Client: The target is an XRE family transcriptional regulator from Catenulispora.

Target sequence: MLEIDDAAKRAFEQVIGKLRSVRRSARISQAALSHHIGVLGKTISEWENLRLDPTLVNLTRWSDALGWCLVVIGPDGKVLLPEPLWLLPGETRDSFGLRRLAGPLKSRRQDLPSSQKGLGRLVGVSGSSISYWELVRIPPRSIAQFVWAQKLGCSIALWPNELSGTGPYSRYGPVPRIESGG

Starting minibinder: HMSLDELYREIIRRFRRFRRLARRGGSPDPSEARRIIRQAQRYARRALYSMLSMGPGERARALRRIEELGPIYQFLASWLQRYRRRRRRRRSSR

Co-folded model of the target and the binder:
Amino acid sequence: MLEIDDAAKRAFEQVIGKLRSVRRSARISQAALSHHIGVLGKTISEWENLRLDPTLVNLTRWSDALGWCLVVIGPDGKVLLPEPLWLLPGETRDSFGLRRLAGPLKSRRQDLPSSQKGLGRLVGVSGSSISYWELVRIPPRSIAQFVWAQKLGCSIALWPNELSGTGPYSRYGPVPRIESGG
Amino acid sequence: HMSLDELYREIIRRFRRFRRLARRGGSPDPSEARRIIRQAQRYARRALYSMLSMGPGERARALRRIEELGPIYQFLASWLQRYRRRRRRRRSSR
């Protein structure tokens, strides 16, 4: 079972709260956002009210649609970038959105004396699950992504696409940014 | 320690040489392809981390260069995939 602590739970809820705040500030209706990212009309309300957790794929779509992307923040407070910063041959945009998170965490684990099995024990999943997450074969649950980062001394946060420019983070993201007021 | 401009120019020079050898039926070194990819990643990482301290014109140039490195990356990554397949076929064709 996942080893969810208060810090991972708080970070997850902070991301959800920030996404709600950004949507409201941009005067984007929940209906317009749900249509843009391809979910049912009431789904945004259920996510924002913490009645239902989004899938990780949908969390990345939600973020990018609002002009923010989920990133890994290292223990020194710096954004950890995926490598490469461009789509791999044959990579889908959804897979790139997942690799933006999984790639830095894989590299972080490899730089530590930490096995996939050992990390799995800390996270509360099998070493096979860690392997599948790192390969972007099976996405973790959205909350598990936060636990995974935290057990490596990292965190998940939102990074504005405007500050990253129109580079790989915004160009290759799962969905284009929705227009304000829409 | 190279400037961003110097690093970008070196990436382009090395890529053009690599591509010329590949087109002429030569045997470019797969290690060179990997080196160019690493340089491109270093350029993009440095540029993105410096973006807040750039003026608008400098920022626009850096973003264009990161975009231009995408096709270079795709060419080299695809070439390396084909190189690995050719080596597997030679080993298994006995």

Consultant: Every structure and effect here is a computer prediction, with no lab measurement behind it.

Client: Is binding lost with A40I?

Consultant: Yes, predicted binding declines sharply. Binder Ala40, in helix 2, rests against target Trp86, and the mutant has no reliable placement. The branched isoleucine probably needs more room than the ring leaves.

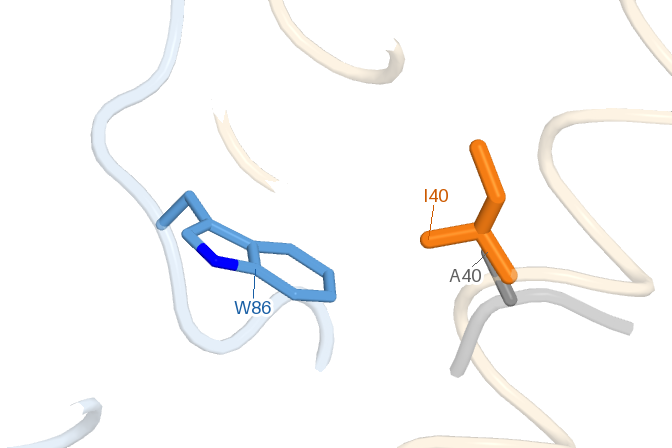
A40I beside target Trp86, with the old side chain gray, the new one orange and the target blue. Throughout, dashed lines are the polar contacts of just the one model drawn; the text counts only contacts that most of the models share.

Client: If we make Y49I/G70Y/Q74I, do we lose affinity?

Consultant: Yes, predicted affinity falls steeply, with no clear binding mode. Binder Tyr49 and Gln74 hydrogen-bond to the backbone of target Val79 and Leu87, respectively, which isoleucine side chains cannot do. Tyrosine replacing binder Gly70 may also crowd target Trp86.

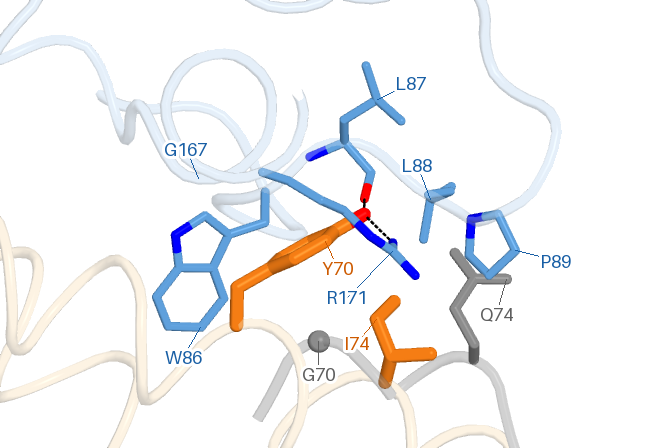
G70Y and Q74I near target Trp86, Leu87 and Pro89.

Client: Is G70L predicted to strengthen or weaken binding?

Consultant: It's predicted to weaken it greatly, leaving the complex uncertain. Binder Gly70, in helix 3, only grazes target Trp86, but having no side chain may be what lets the helix approach.

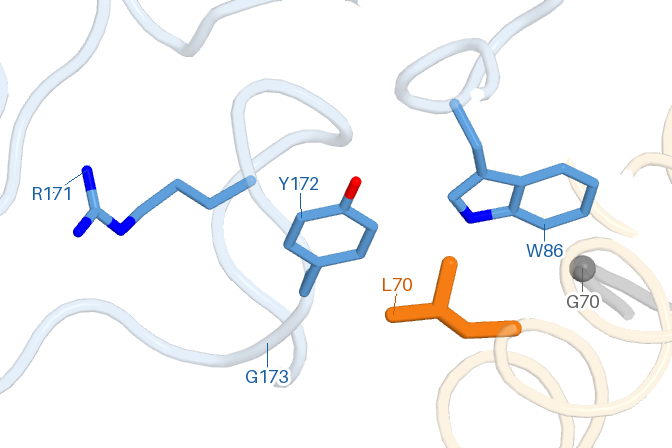
G70L near target Trp86, Arg171 and Tyr172.

Client: Is binding lost with A44L/M51S/Q74Y?

Consultant: No, predicted binding is preserved, though the binder shifts. Its Leu44 keeps alanine's contacts with target Leu85 and Trp86 and adds Pro168. Its Ser51 hydrogen-bonds to target Asn161, and its Tyr74 retains the bond to target Leu87. Losses elsewhere, including binder Ile66's backbone bond to target Trp86, may offset the gains. The starting design remains the baseline.

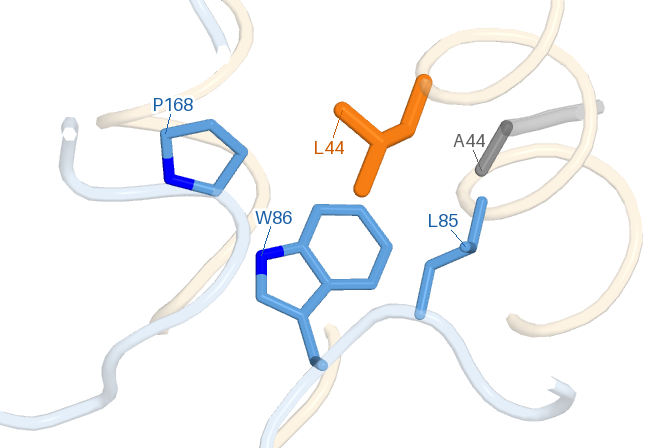
A44L with target Leu85, Trp86 and Pro168.

Client: If we make Y73H, do we lose affinity?

Consultant: No, predicted affinity is kept. Like tyrosine, this helix 3 histidine lies against target Pro84, Trp86 and Leu88, suggesting either ring fits. It adds a hydrogen bond to target Leu87's backbone, while binder Gln81 leaves target Pro89. The replacement isn't carried forward.

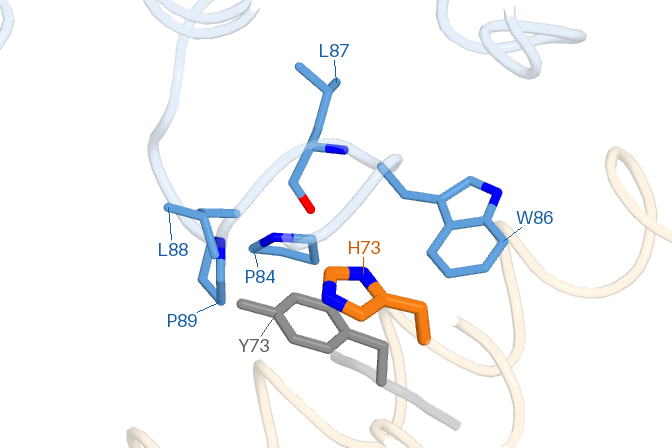
Y73H among target Pro84, Trp86, Leu87 and Leu88.

Client: Is A40H expected to strengthen or weaken binding?

Consultant: It's expected to weaken it severely, and no dependable complex emerges. As with isoleucine, histidine seems too large for the space binder Ala40 fills beside target Trp86.

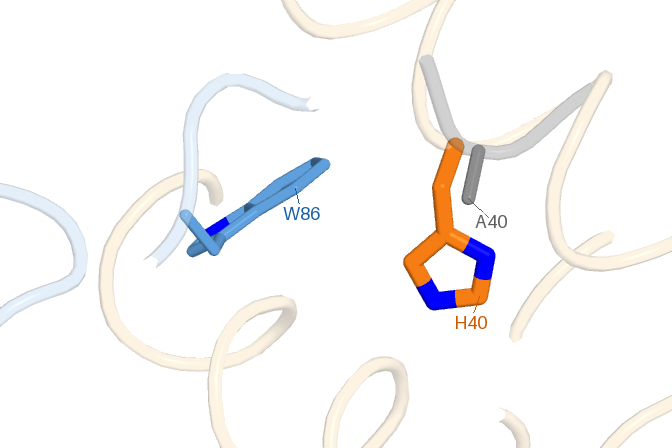
A40H beside target Trp86.

Client: Is binding lost with A40F/E67Q/S78L?

Consultant: Yes, modelled binding declines drastically, with no settled placement. Phenylalanine may crowd target Trp86, glutamine removes the charge behind binder Glu67's salt bridge to target Arg171, and leucine adds bulk near target Pro89. Earlier mutants make position 40 a suspect, but this one doesn't isolate it.

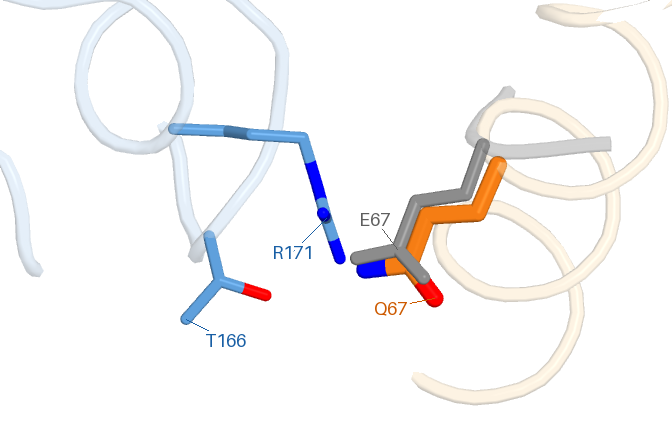
E67Q laid onto the baseline pose, near target Thr166 and Arg171.

Client: If we make Q41D/Y49E/E67R, do we lose affinity?

Consultant: Yes, computed affinity falls, and the binder moves. Its Asp41 loses glutamine's packing against target Pro84, its Glu49 gives up tyrosine's hold on target Val79 and Leu81, and its Arg67 cannot form a salt bridge with target Arg171. Some contacts with target Trp86 also disappear, so the cause may be shared.

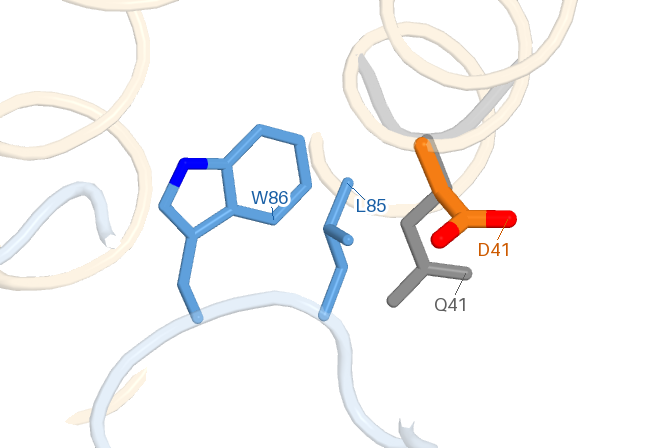
Q41D near target Leu85 and Trp86, with the old binder laid onto the new pose.

Client: Is Q74I alone predicted to strengthen or weaken binding?

Consultant: It's predicted to weaken it. Isoleucine touches target Pro89 but forfeits glutamine's hydrogen bond to target Leu87's backbone, and binder Gln81 loses its contact with that proline. The new nonpolar contact apparently doesn't repay those losses.

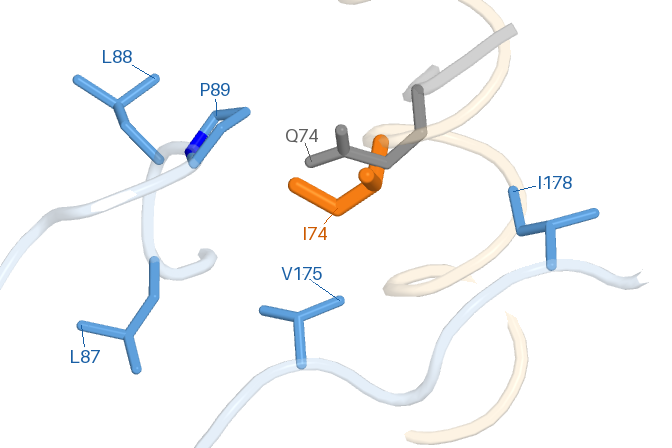
Q74I near target Leu87, Leu88 and Pro89.

Client: Is binding lost with Q41L/L69I/Y73H?

Consultant: Yes, predicted binding drops heavily, leaving no credible arrangement. Y73H was tolerated alone, which points to the other replacements or the combination. Leucine removes binder Gln41's polar group beside target Pro84, while isoleucine reshapes binder Leu69's surface against target Trp86.

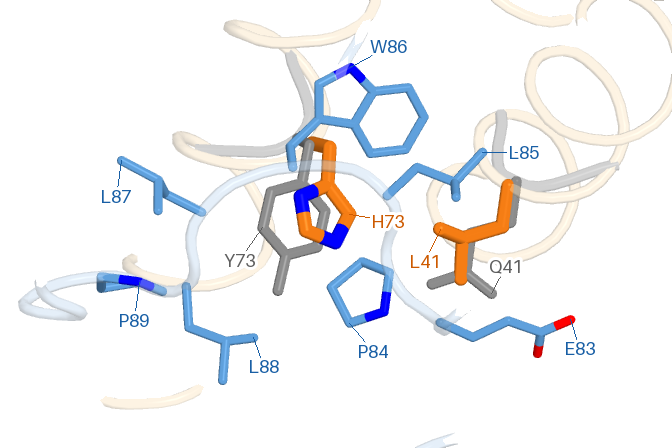
Y73H and Q41L laid onto the baseline pose, along target Glu83 through Pro89.

Client: If we make L69A, do we lose affinity?

Consultant: No, modelled affinity holds. Alanine in helix 3 still meets target Trp86, so leucine's length seems dispensable here. Binder Gln41 gains contact with target Glu83, and binder Gln81 loses target Pro89. The baseline stays unchanged.

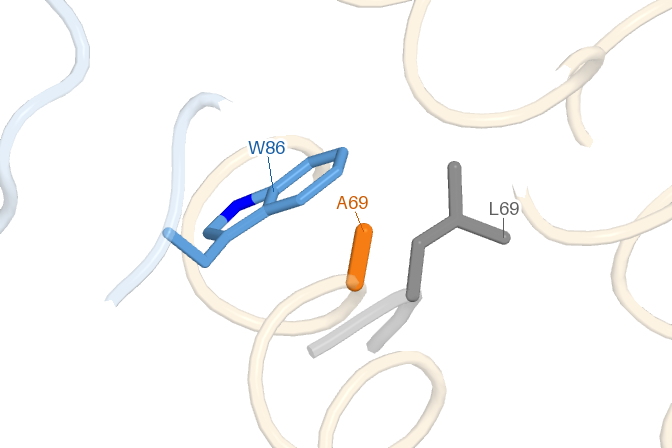
L69A beside target Trp86.

Client: Is M51L/I72Q/Q81I predicted to strengthen or weaken binding?

Consultant: It's predicted to strengthen it, and this mutant becomes the baseline. In helix 2, binder Leu51 settles against target Leu163, which methionine only brushed. In helix 3, binder Ile81 offers target Pro89 a more hydrophobic partner than glutamine, while position 72 makes no lasting contact before or after. Better nonpolar packing is plausible, but no single replacement can take the credit.

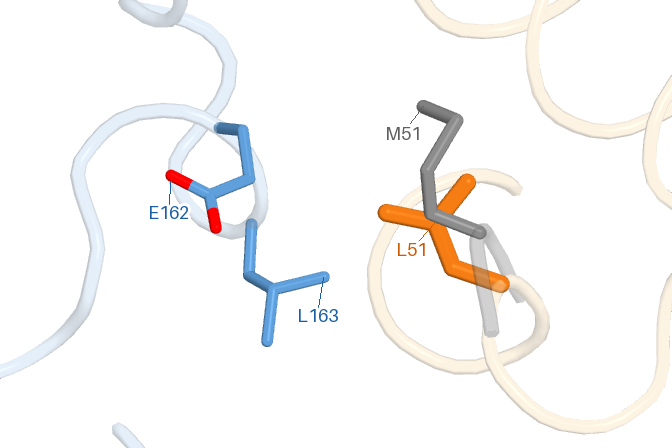
M51L beside target Glu162 and Leu163.

Client: Is binding lost with L51F/E67F/A77G?

Consultant: Yes, predicted binding falls far below the new baseline, and the placement is uncertain. Binder Phe51 may be too bulky for target Leu163, and binder Phe67 puts a ring where glutamate now only skims target Ser170 and Arg171. Glycine removes binder Ala77's methyl against target Pro89 and could loosen the helix.

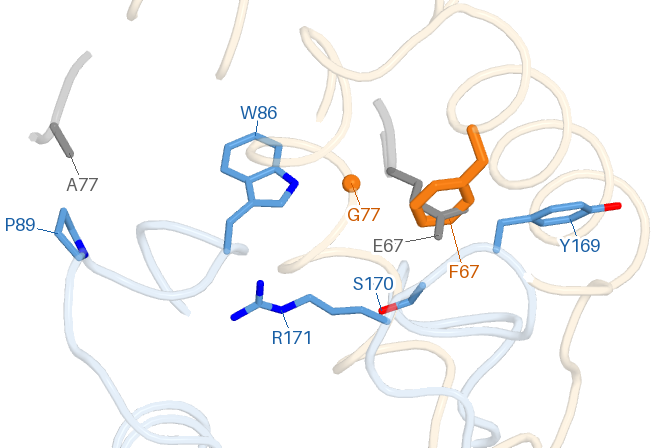
E67F and A77G laid onto the baseline pose, near target Pro89, Ser170 and Arg171.

Client: If we make A40E/Y49N/L51I, do we lose affinity?

Consultant: Yes, expected affinity plunges, with no trustworthy complex. Glutamate brings size and charge beside target Trp86, asparagine may not reach target Val79's backbone as tyrosine does, and isoleucine changes the shape facing target Leu163. Any could contribute.

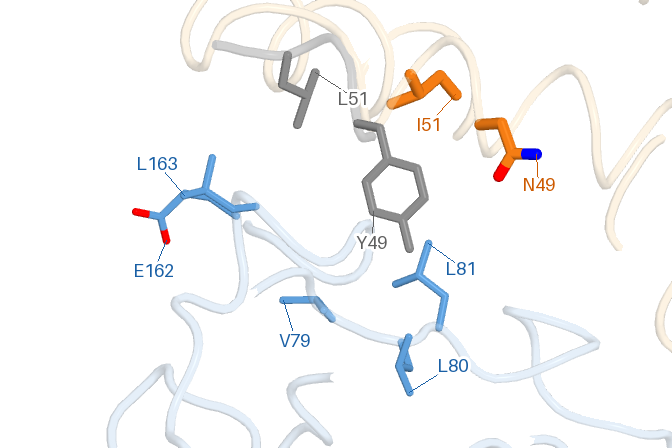
Y49N and L51I laid onto the baseline pose, near target Val79, Leu81 and Leu163.

Client: Is L69I/G70S/S78E predicted to strengthen or weaken binding?

Consultant: It's predicted to weaken it greatly, leaving the binder's position unresolved. Binder Leu69 and Gly70 both border target Trp86, where a shifted branch or even a small serine might interfere. Glutamate also adds charge near target Pro89, so the cause remains open.

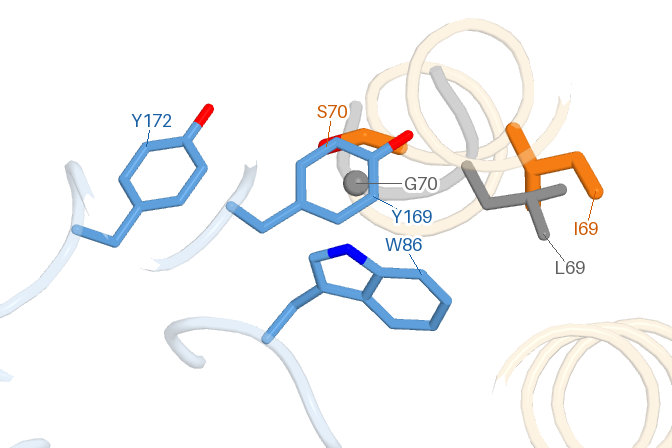
G70S and L69I near target Trp86, Tyr169 and Tyr172.

Client: Is binding lost with G70W/Q74L/A77V?

Consultant: Yes, computed binding declines sharply, without a convincing fit. Tryptophan probably crowds target Trp86, leucine cannot make glutamine's hydrogen bond to target Leu87, and valine adds bulk against target Pro89. The first two echo G70L and Q74I.

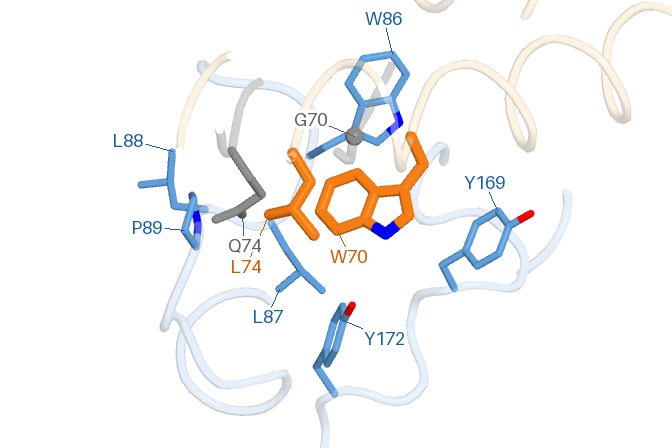
G70W and Q74L near target Trp86, Leu87 and Pro89.

Client: If we make R45M/L69A/S78K, do we lose affinity?

Consultant: Yes, predicted affinity falls steeply, and the binding mode is unclear. Methionine cannot keep binder Arg45's salt bridge to target Glu83, and lysine puts a long, charged chain near target Pro89. L69A was tolerated on the earlier baseline, though it may behave differently in this combination.

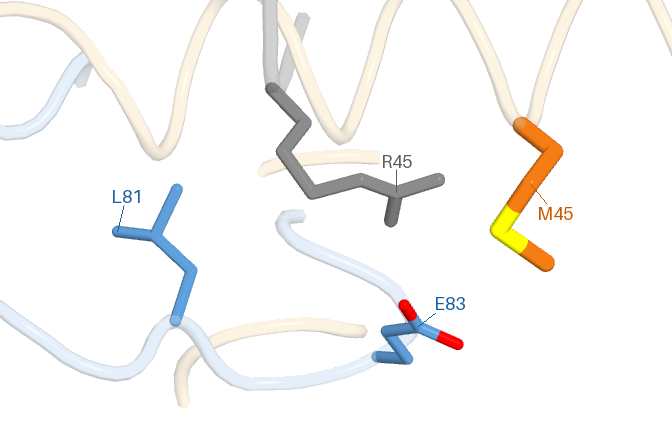
R45M laid onto the baseline pose, beside target Leu81 and Glu83.

Client: Is Y73F predicted to strengthen or weaken binding?

Consultant: It's predicted to strengthen it, so it joins the baseline. Phenylalanine keeps tyrosine's contacts with target Pro84, Trp86 and Leu88, and binder Gln41 gains hydrogen bonds to the backbone of target Pro82 and Leu85. Dropping the hydroxyl may let this nonpolar loop settle better, though the ring's own contacts don't explain the gain.

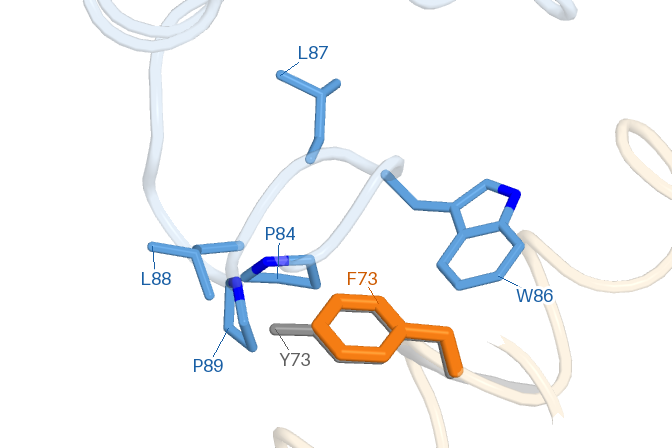
Y73F among target Pro84, Trp86 and Leu88.

Client: Which design is best overall?

Consultant: The one carrying M51L/I72Q/Y73F/Q81I. It is predicted to bind far better than the start, with a confidently modelled interface.

Final sequence: HMSLDELYREIIRRFRRFRRLARRGGSPDPSEARRIIRQAQRYARRALYSLLSMGPGERARALRRIEELGPQFQFLASWLIRYRRRRRRRRSSR

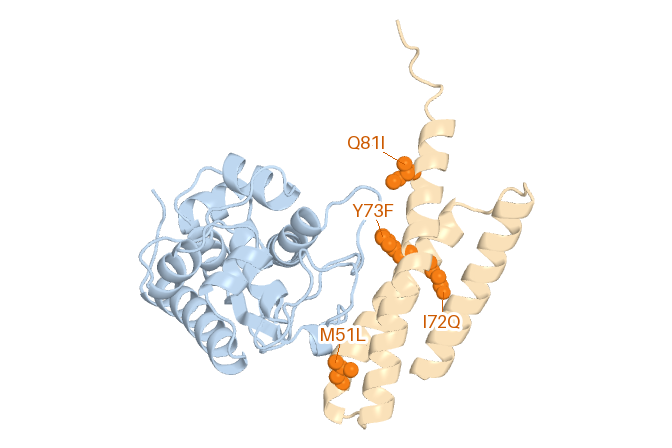
The final complex, with the target pale blue, the binder pale orange and side chains differing from the start as orange spheres.

Client: What does this target want from a binder?

Consultant: The predictions favor two helices fitted closely against the target loop from Val79 to Pro89, centered on Trp86. Around that tryptophan, they favor tiny binder residues, Ala40 and Gly70, and a nonpolar ring, Phe73. Binder positions 44 and 69 seem more forgiving, each accepting alanine or leucine in at least one setting.

They also favor hydrogen bonds to the loop's backbone from binder Gln41, Tyr49 and Gln74, with the clearest evidence for Gln74, and a positive Arg45 opposite target Glu83. Hydrophobic binder residues complete the modelled interface: Leu48 against target Leu81, Leu51 against target Leu163, and Ala77 and Ile81 against target Pro89. Above all, the predictions argue against adding bulk at binder positions 40 and 70 or giving up the hydrogen bond at 74.